The starting design is an antibody Fv set against a bacterial glutathione peroxidase, possibly a single domain of it.

Target: MTDMNAQNETQARSQATHPELPDRLSIDPRSPHHVAAVFERDVGIRFNGKERHDVEEYCISEGWIKVPAGKTLDRKGQPLLLKLKGAVEPFYRD

Starting design: VH: QVQLVQSGAEVKKPGASVKVSCKASGYNFDKSIMHWVRQAPGQGLEWMGYIVTKYNVAKYNEKFKGKATMTSDTSASTAYMELSSLRSDDTAVYYCARQRPFSPLPDYWGQGTTVTVSS VL: DIVMTQSPSTLSASVGDRVTITCKASQSIGESVAWYQQKPGKAPKLLISDASDLQSGVPSRFSGSGSGTEFTLTISSLQPDDFATYFCQQTKRSRRTFGQGTKLEIK

Backbone model:
Amino acid sequence: MTDMNAQNETQARSQATHPELPDRLSIDPRSPHHVAAVFERDVGIRFNGKERHDVEEYCISEGWIKVPAGKTLDRKGQPLLLKLKGAVEPFYRD
Amino acid sequence: QVQLVQSGAEVKKPGASVKVSCKASGYNFDKSIMHWVRQAPGQGLEWMGYIVTKYNVAKYNEKFKGKATMTSDTSASTAYMELSSLRSDDTAVYYCARQRPFSPLPDYWGQGTTVTVSS
Amino acid sequence: DIVMTQSPSTLSASVGDRVTITCKASQSIGESVAWYQQKPGKAPKLLISDASDLQSGVPSRFSGSGSGTEFTLTISSLQPDDFATYFCQQTKRSRRTFGQGTKLEIK
């Protein structure tokens, strides 16, 4: 009885402290798709079943990630991004 | 090209504090995470925590809560780690390391800052 | 915490030898392991991510394998530049933990 109640409280607290991962998310704080509360946590991305290291933005419903195109920068000094189509699965590492 | 340049070596007495800096260049500092990792002489690597540089939000290894304070200054592209109430067992090399958000691990490391605490 | 245990702690070998370093995780971590090389006075250098993915510029004599709880780093033909300390790191959880290291010494 007590152990089951403690387990339920722990699970509820974990769910309450992890905001739901959005359909679309960008690491760029200036993007309208940036969610600061998510980035207070350590988030990973699997793309086509394999963890990626270079994702700048994802969209689950449209099925893409954006990654840097090498070292090339745009006129504003930001990396040029390539869109790669595939299955996207974000997750919390904590 | 990405570069992390740390402040120079420090020699301190027990009870003092030290603030190590890590200046970043070659990337957008406010889109990344900065880790701090220490290595005592002849020993392995120990993760201390990270800071989300844009929001100045730090997550600490519980061992270092109250000992370490991590901050960032986005206008200077510099991360800081302050160690308080130094003891001889705080003698170590302290590394900063950059992680991109979504990445599982840091990809670029600073050269390290040696902090020596001795009477 | 996920404890990473390396073996051996010290390894003596000769140029040309095949060497294997093992890292065991205290719980299953899939392929979430990185391997680093560290020379005295230098920061760690990433060799392998995701258990087996060789980093750009790392010689092909280095390889990694494993999943779950057991992982290996292999150097197929040891070169003079390879005498260093090697660390594994789990990358499954935000609280990163490292193996204690394996010092590879010349015999």
């Amino acid at each position: 009885m007590t152990d089951m109640n403690a387990q339920n409280e722990t699970q509820a607290r974990s769910q309450a402290t992890h905001p739901e991962l959005p359909d679309r998310l960008s690491i760029d704080p200036r993007s309208p798709h940036h969610v600061a509360a998510v980035f207070e946590r350590d988030v990973g991305i699997r793309f086509n079943g394999k963890e990626r290291h270079d994702v700048e933005e994802y969209c689950i419903s449209e099925g893409w990630i954006k990654v840097p195109a090498g070292k090339t920068l745009d006129r504003k000094g930001q990396p040029l991004l390539l869109k790669l189509k595939g299955a996207v699965e974000p997750f919390y590492r904590d | 090209q990405v570069q992390l340049v740390q402040s120079g070596a420090e020699v301190k007495k027990p009870g003092a504090s030290v603030k190590v800096s890590c200046k970043a260049s070659g990337y957008n500092f406010d889109k990344s995470i900065m880790h701090w990792v220490r290595q005592a002489p002849g020993q392995g690597l120990e993760w201390m925590g990270y800071i989300v540089t844009k929001y100045n939000v730090a997550k600490y290894n519980e061992k270092f809560k109250g000992k370490a304070t991590m901050t960032s200054d986005t206008s200077a592209s510099t991360a800081y780690m302050e160690l308080s109430s130094l003891r001889s067992d705080d003698t170590a090399v302290y590394y900063c390391a950059r992680q991109r958000p979504f990445s599982p691990l840091p990809d670029y490391w600073g050269q390290g800052t040696t902090v020596t605490v001795s009477s | 915490d996920i404890v990473m245990t390396q073996s051996p702690s010290t390894l003596s070998a000769s140029v040309g030898d095949r060497v294997t370093i093992t890292c065991k995780a205290s719980q299953s971590i899939g392929e979430s392991v990185a391997w680093y090389q560290q020379k005295p006075g230098k920061a760690p250098k990433l060799l392998i991510s995701d258990a087996s993915d060789l980093q750009s510029g790392v010689p092909s004599r280095f390889s990694g394998s494993g999943s779950g709880t057991e992982f290996t780093l292999t150097i197929s033909s040891l070169q003079p530049d390879d005498f260093a300390t090697y660390f594994c790191q789990q990358t499954k959880r935000s609280r990163r933990t490292f193996g204690q290291g394996t010092k590879l010494e010349i015999k």

Numbering is sequential along each chain. Binder residues are marked heavy or light, and all others belong to the target. CDR-H3 lies at the centre of the interface, with heavy F102 among hydrophobic target side chains. CDR-H1 and CDR-H2 meet the target between I27 and R41, while the light chain reaches D42, K50 and H53. All structures and outcomes here come from computational prediction and assessment of the interface, not from measurement. The starting design is the current lead until a variant improves on it.

Problem. Heavy D30, in CDR-H1, only grazes target P29. What does heavy D30→E do?

Solution. Predicted affinity is about the same. The longer acid finds no stable partner, which suggests that this peripheral position contributes little.

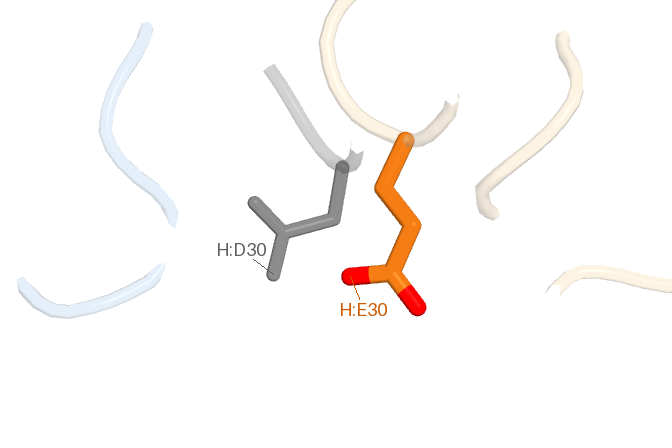
Heavy D30→E, with the old side chain gray and the new one orange; target residues, blue in other close-ups, are too distant to be drawn. These views use one predicted model apiece and draw its polar contacts as dashes; the description keeps to bonds found in a majority of the models.

Problem. Heavy P104, in CDR-H3, rests against target E51 and H53. How does heavy P104→L fare?

Solution. Computed binding goes down sharply. Leucine lies against target D42 and R93 instead, and two backbone hydrogen bonds disappear, from heavy F102 to target V43 and from heavy S103 to target R93. The extra bulk probably displaces the loop.

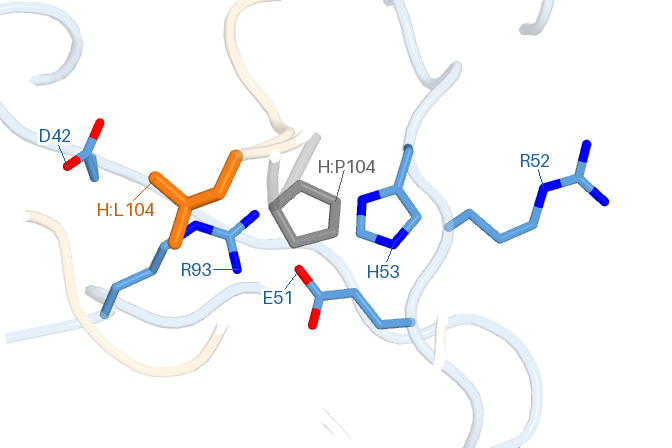
Heavy P104→L with target D42, E51, R52, H53 and R93.

Problem. Light S49, in the framework, brushes target H53, and light D53, in CDR-L2, forms a salt bridge with target K50. What follows from light S49→T with light D53→V?

Solution. Predicted affinity is lower. Threonine settles against target H53, but valine cannot keep the salt bridge, and heavy-chain contacts with target D28, P29 and H34 are lost. The missing charge pair is a plausible cause, though neither change is tested alone.

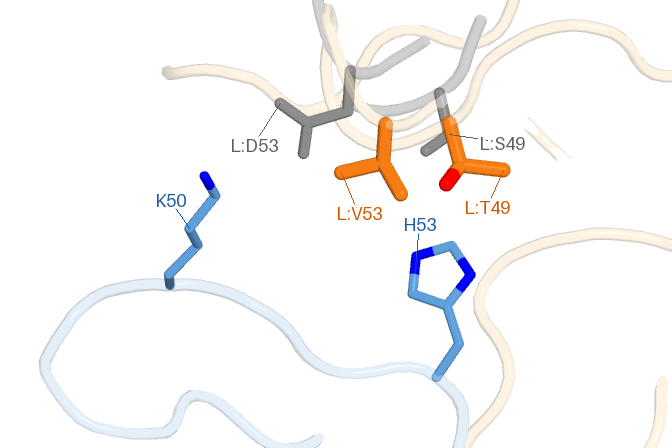
Light S49→T and D53→V with target K50 and H53.

Problem. In CDR-H3, heavy F102 touches target L25, I27, F39, V43, I45, V55 and Y58, while heavy L105 touches H53. What happens with heavy F102→I and L105→N?

Solution. Computed binding holds roughly level. Isoleucine keeps much of the hydrophobic patch, while asparagine makes no lasting contact. New backbone hydrogen bonds, including one from heavy S103 to target V43, may offset the losses.

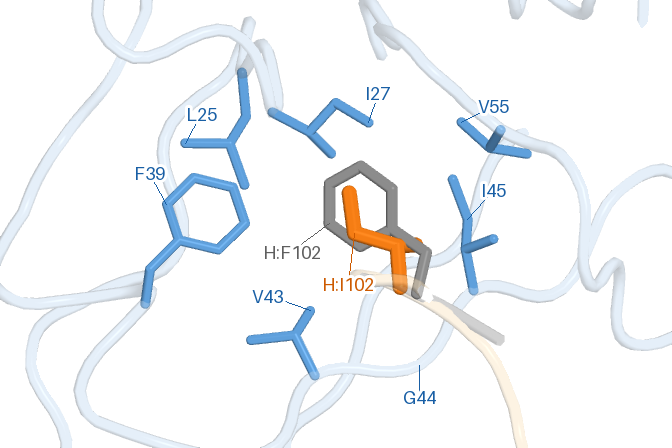
Heavy F102→I with target L25, I27, F39, V43, G44, I45 and V55.

Problem. In CDR-L3, light K92 skims target R93, and light R96 pairs with target D42 close to R93's positive charge. What do light K92→Y and R96→K do?

Solution. Predicted affinity hardly moves. Tyrosine also only skims target R93, and lysine loses the salt bridge while staying near the like charge. That bridge may be worth little in such mixed surroundings.

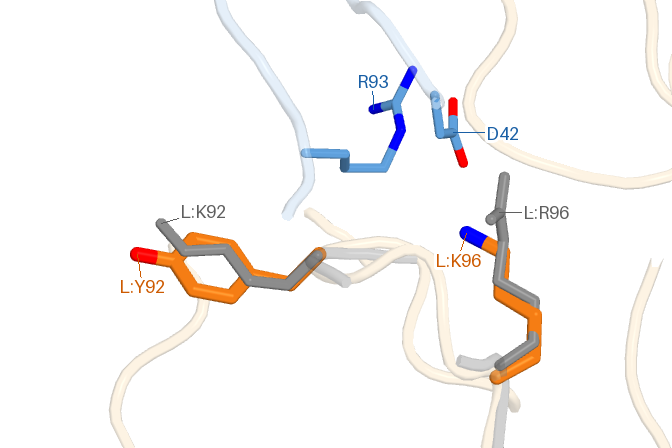
Light R96→K and K92→Y with target D42 and R93.

Problem. Besides covering the hydrophobic patch, heavy F102 hydrogen-bonds through its backbone to target V43 and R93. What is the effect of heavy F102→G?

Solution. The change is predicted to diminish binding greatly. The complex cannot be modelled reliably, so its contacts are unknown. With no side chain to cover the patch, the loop probably loses its anchor.

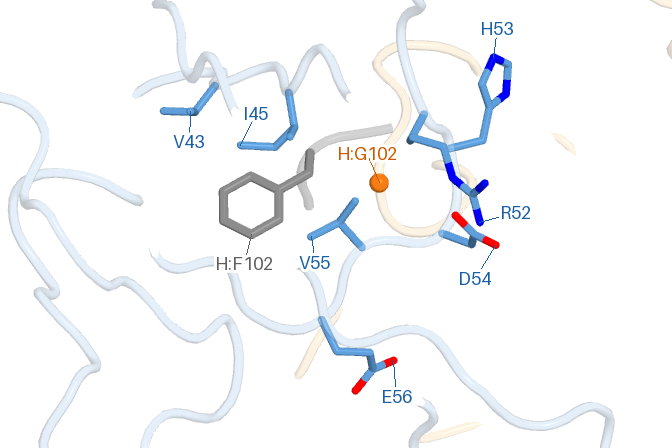
Heavy F102→G, overlaid on the current lead's pose, with target V43, I45 and R52 through E56.

Problem. Heavy V52, in CDR-H2, just reaches target F39. How does heavy V52→W compare?

Solution. Computed binding is essentially unchanged. Tryptophan lies against target F39 and hydrogen-bonds to its backbone, but CDR-H3 loses hydrogen bonds to target D42, V43 and R93. Gains and losses appear to cancel.

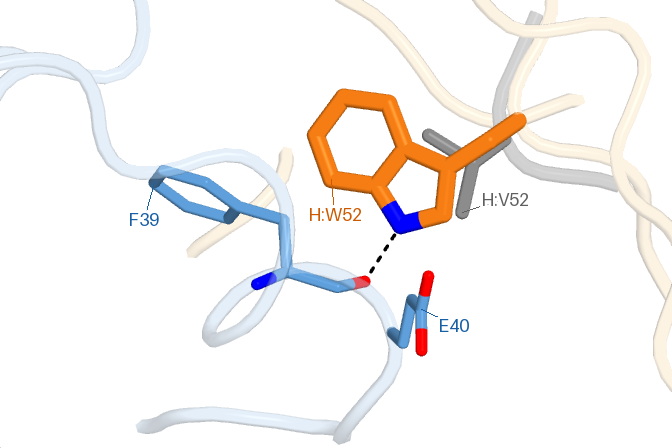
Heavy V52→W with target F39 and E40.

Problem. Heavy P104 sits against target E51 and H53, and light K92 at the edge of target R93. What comes of heavy P104→D with light K92→Y?

Solution. Predicted affinity is lower. Aspartate hydrogen-bonds to target H53 but brings a negative charge beside E51, while tyrosine makes only marginal contact. Repulsion is a likely explanation, although this pair does not isolate it.

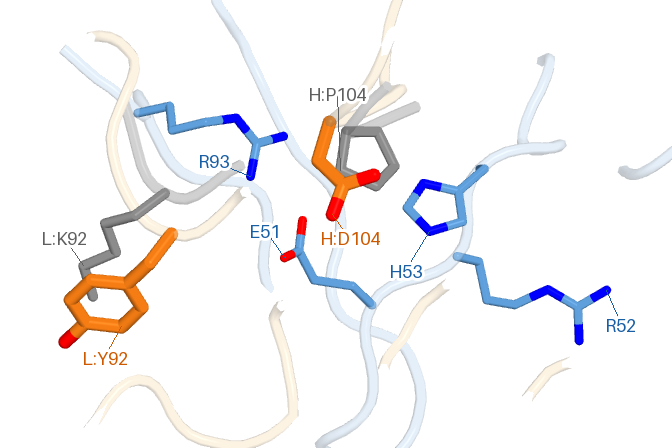
Heavy P104→D and light K92→Y with target E51, R52, H53 and R93.

Problem. Light D50, in CDR-L2, hydrogen-bonds to target H53 near the acidic E51. Light S94, in CDR-L3, hydrogen-bonds to target D42. What about light D50→K with light S94→M?

Solution. Computed binding goes down steeply, and no trustworthy placement emerges. Two short hydrogen-bonding side chains have become long ones that may not fit, but the blame cannot be divided between them.

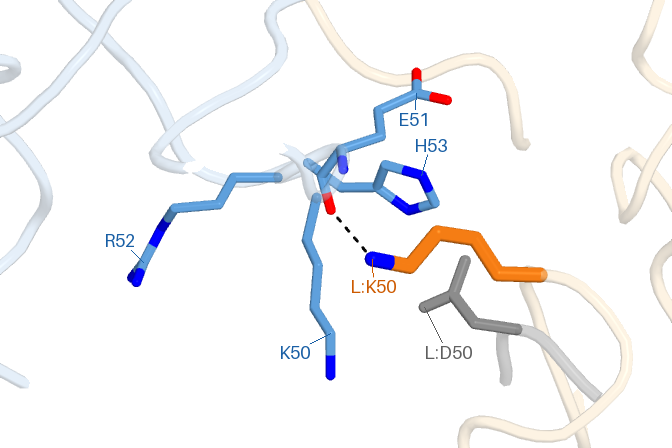
Light D50→K with target K50, E51, R52 and H53.

Problem. Heavy I33, in CDR-H1, has no consistent contact with the target. What does heavy I33→M do?

Solution. It is predicted to boost binding, and this variant becomes the current lead. Methionine only brushes target D42, so the contacts do not explain the gain.

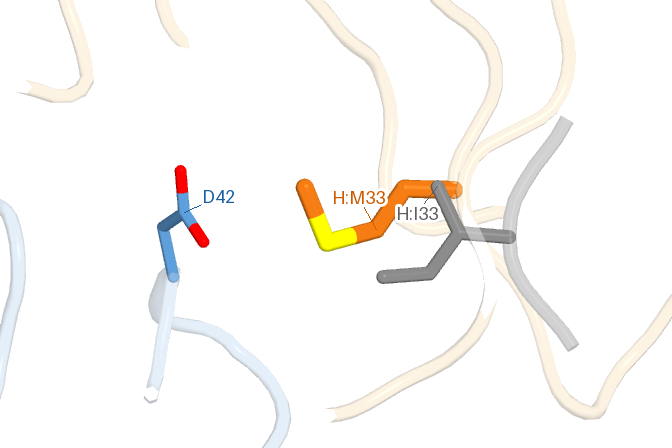
Heavy I33→M with target D42.

Problem. In the current lead, light D50 touches and hydrogen-bonds to target H53, still near E51. How does light D50→Y fare?

Solution. Predicted affinity is lower. Tyrosine leans on target K50 and E51 and gives up H53, as does heavy L105. Holding the histidine seems to matter more than relieving the repulsion between the acids.

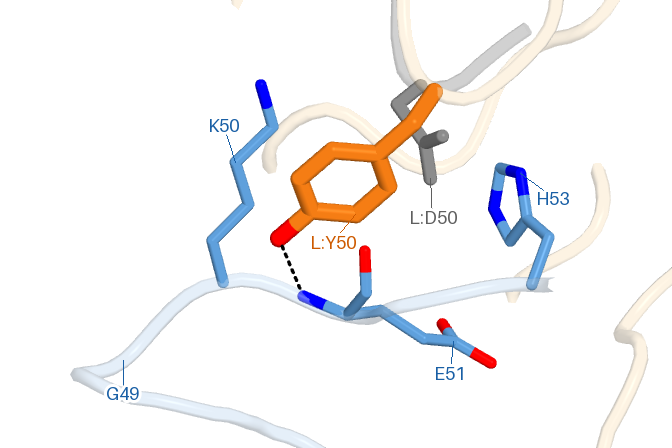
Light D50→Y with target G49, K50, E51 and H53.

Problem. Heavy K54, in CDR-H2, lies against target P29. What follows from heavy K54→F?

Solution. Computed binding stays about where it was. The ring also touches target P29, and nearby two salt bridges form as several packing contacts lapse. Either side chain apparently gives the proline an adequate surface.

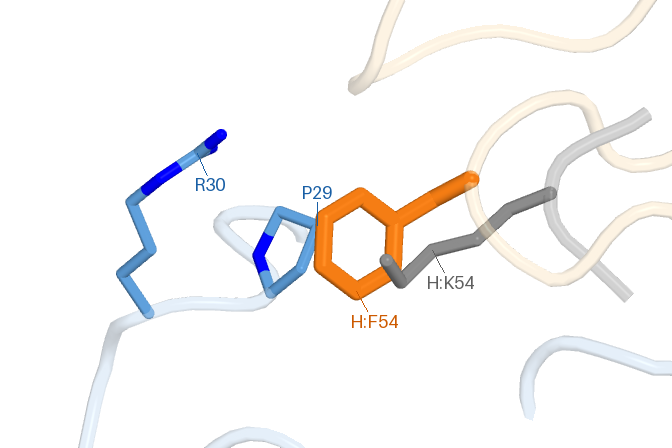
Heavy K54→F with target P29 and R30.

Problem. Heavy M33 grazes target D42, and heavy V52 now rests on target E40. What happens with heavy M33→K and V52→A?

Solution. Predicted affinity is higher, and both changes enter the current lead. Lysine hydrogen-bonds to the backbone of target F39 and R41, while alanine keeps the E40 contact. The new bonds may outweigh losses that include the salt bridge from heavy R100 to target E56, but neither change can be credited alone.

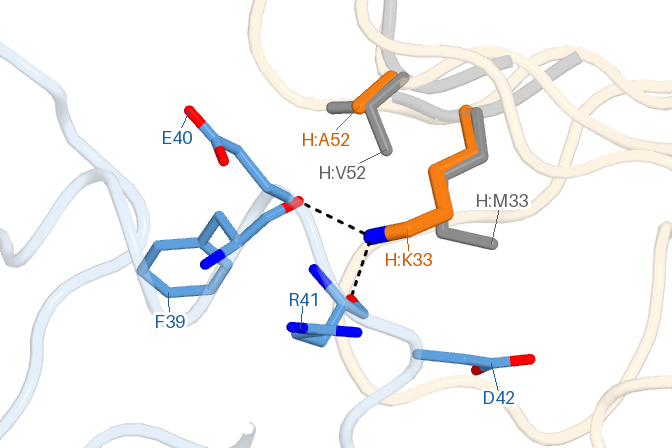
Heavy M33→K and V52→A with target F39, E40, R41 and D42.

Problem. Heavy Y50, in CDR-H2, hydrogen-bonds to target D94 and the backbone of D42. Heavy S103, in CDR-H3, touches target H53 and bonds through its backbone to R93. What do heavy Y50→R and S103→Q do?

Solution. Together they are predicted to diminish binding severely. Arginine bonds to the backbone of target E40 instead, and glutamine keeps H53 but loses R93. Disruption of the polar network around D42 and R93 is the likely cost.

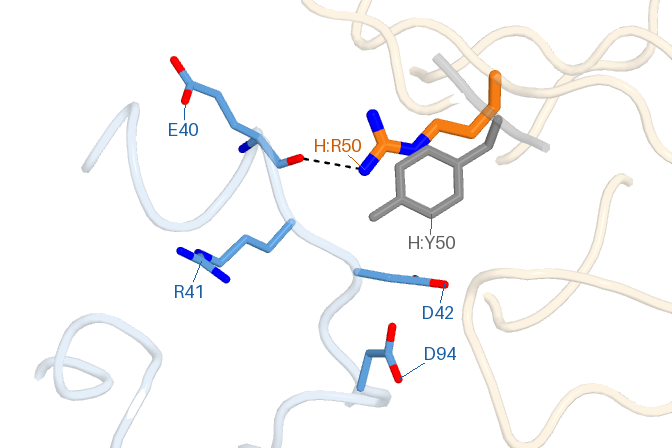
Heavy Y50→R with target E40, R41, D42 and D94.

Problem. Heavy F102 still spans the hydrophobic patch, including target L25 and Y58. How does heavy F102→L compare?

Solution. Predicted affinity is much the same. Leucine retains target I27, F39, V43, I45 and V55 without reaching L25 or Y58. Taken with the isoleucine and glycine variants, this suggests that hydrophobic bulk matters more than aromaticity.

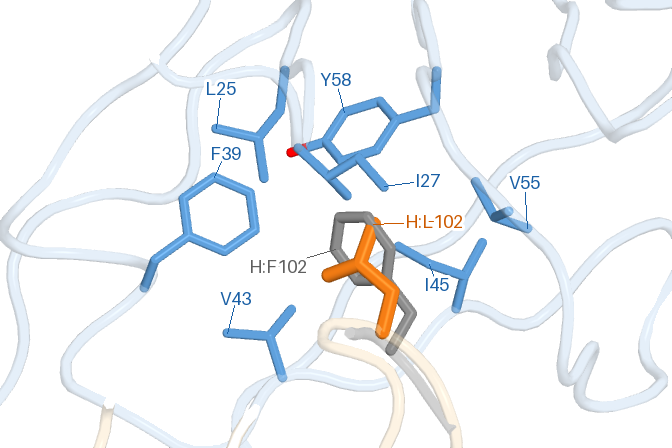
Heavy F102→L with target L25, I27, F39, V43, I45, V55 and Y58.

Problem. Heavy P101, in CDR-H3, currently touches target I27. What is the effect of heavy P101→L?

Solution. Computed binding goes up, making this the current lead. Leucine reaches both target I27 and F39, and heavy K31 and R100 each gain a salt bridge with target E56. Fuller hydrophobic coverage and better charge pairing probably both contribute.

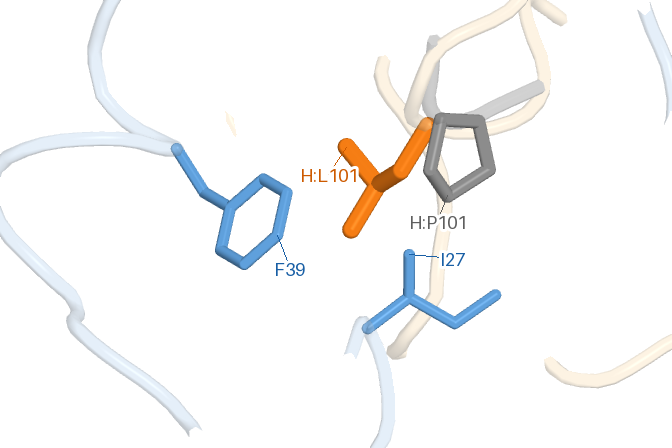
Heavy P101→L with target I27 and F39.

Problem. Heavy Y55, in CDR-H2, hydrogen-bonds to target H34 and touches A36. Heavy R100, in CDR-H3, pairs with target E56. What comes of heavy Y55→L with heavy R100→L?

Solution. Predicted affinity is lower. Heavy L55 touches target A36 and E40 but cannot make the hydrogen bond, and heavy L100 finds no stable partner. Nonpolar side chains seem a poor substitute for at least one of these polar interactions.

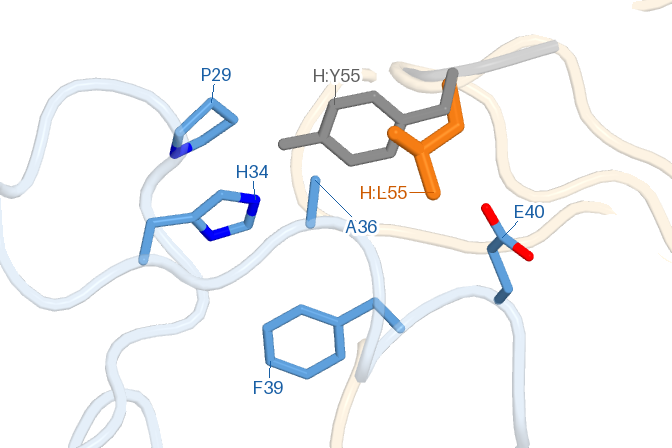
Heavy Y55→L with target P29, H34, A36, F39 and E40.

Problem. Heavy K33 bonds to the backbone of target F39 and R41, and heavy P104 rests on target E51 and H53. What happens with heavy K33→M and P104→A?

Solution. The pair is predicted to boost binding and is carried forward. Methionine lies against target D42, while alanine touches target R93 and hydrogen-bonds through its backbone to H53. Alanine offers the backbone NH that proline lacks, without leucine's bulk or aspartate's charge. That may explain the gain, though its share is not isolated.

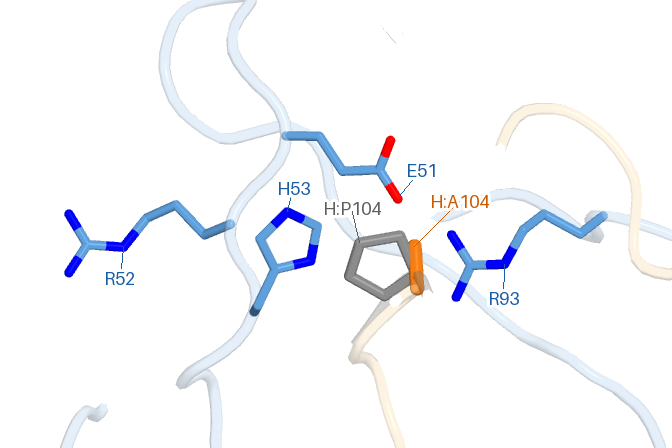
Heavy P104→A with target E51, R52, H53 and R93.

This last variant is the best overall, with far higher predicted affinity than the starting design and a confidently modelled interface. It differs from the start by heavy I33→M, V52→A, P101→L and P104→A.

Final design: VH: QVQLVQSGAEVKKPGASVKVSCKASGYNFDKSMMHWVRQAPGQGLEWMGYIATKYNVAKYNEKFKGKATMTSDTSASTAYMELSSLRSDDTAVYYCARQRLFSALPDYWGQGTTVTVSS VL: DIVMTQSPSTLSASVGDRVTITCKASQSIGESVAWYQQKPGKAPKLLISDASDLQSGVPSRFSGSGSGTEFTLTISSLQPDDFATYFCQQTKRSRRTFGQGTKLEIK

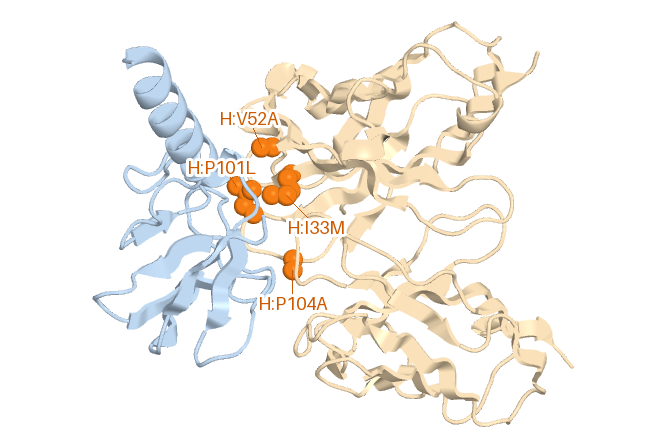
The final complex, with the target pale blue, the binder pale orange and the side chains that differ from the start as orange spheres.

The predictions favor a hydrophobic centre surrounded by specific polar partners. At the centre, leucine at heavy 101 and a substantial nonpolar side chain at heavy 102 cover the patch around target I27, F39, V43 and I45. Phenylalanine and leucine serve about equally at heavy 102, whereas glycine should be avoided. Heavy 104 appears to suit a small, neutral residue over a bulky or acidic one. Methionine is preferred to isoleucine at heavy 33, where lysine also features in an improved pair, and alanine suffices at heavy 52.

Around that centre, the predictions favor keeping light D50 against target H53. On the less direct evidence of paired changes, they also favor tyrosines at heavy 50 and 55, serines at heavy 103 and light 94, and the salt bridges from heavy R100 to target E56 and from light D53 to target K50. Heavy 30 and 54 and light 92 and 96 tolerate the substitutions tried. Elsewhere on this rim, trading a hydrogen bond or salt bridge for nonpolar bulk is generally best avoided.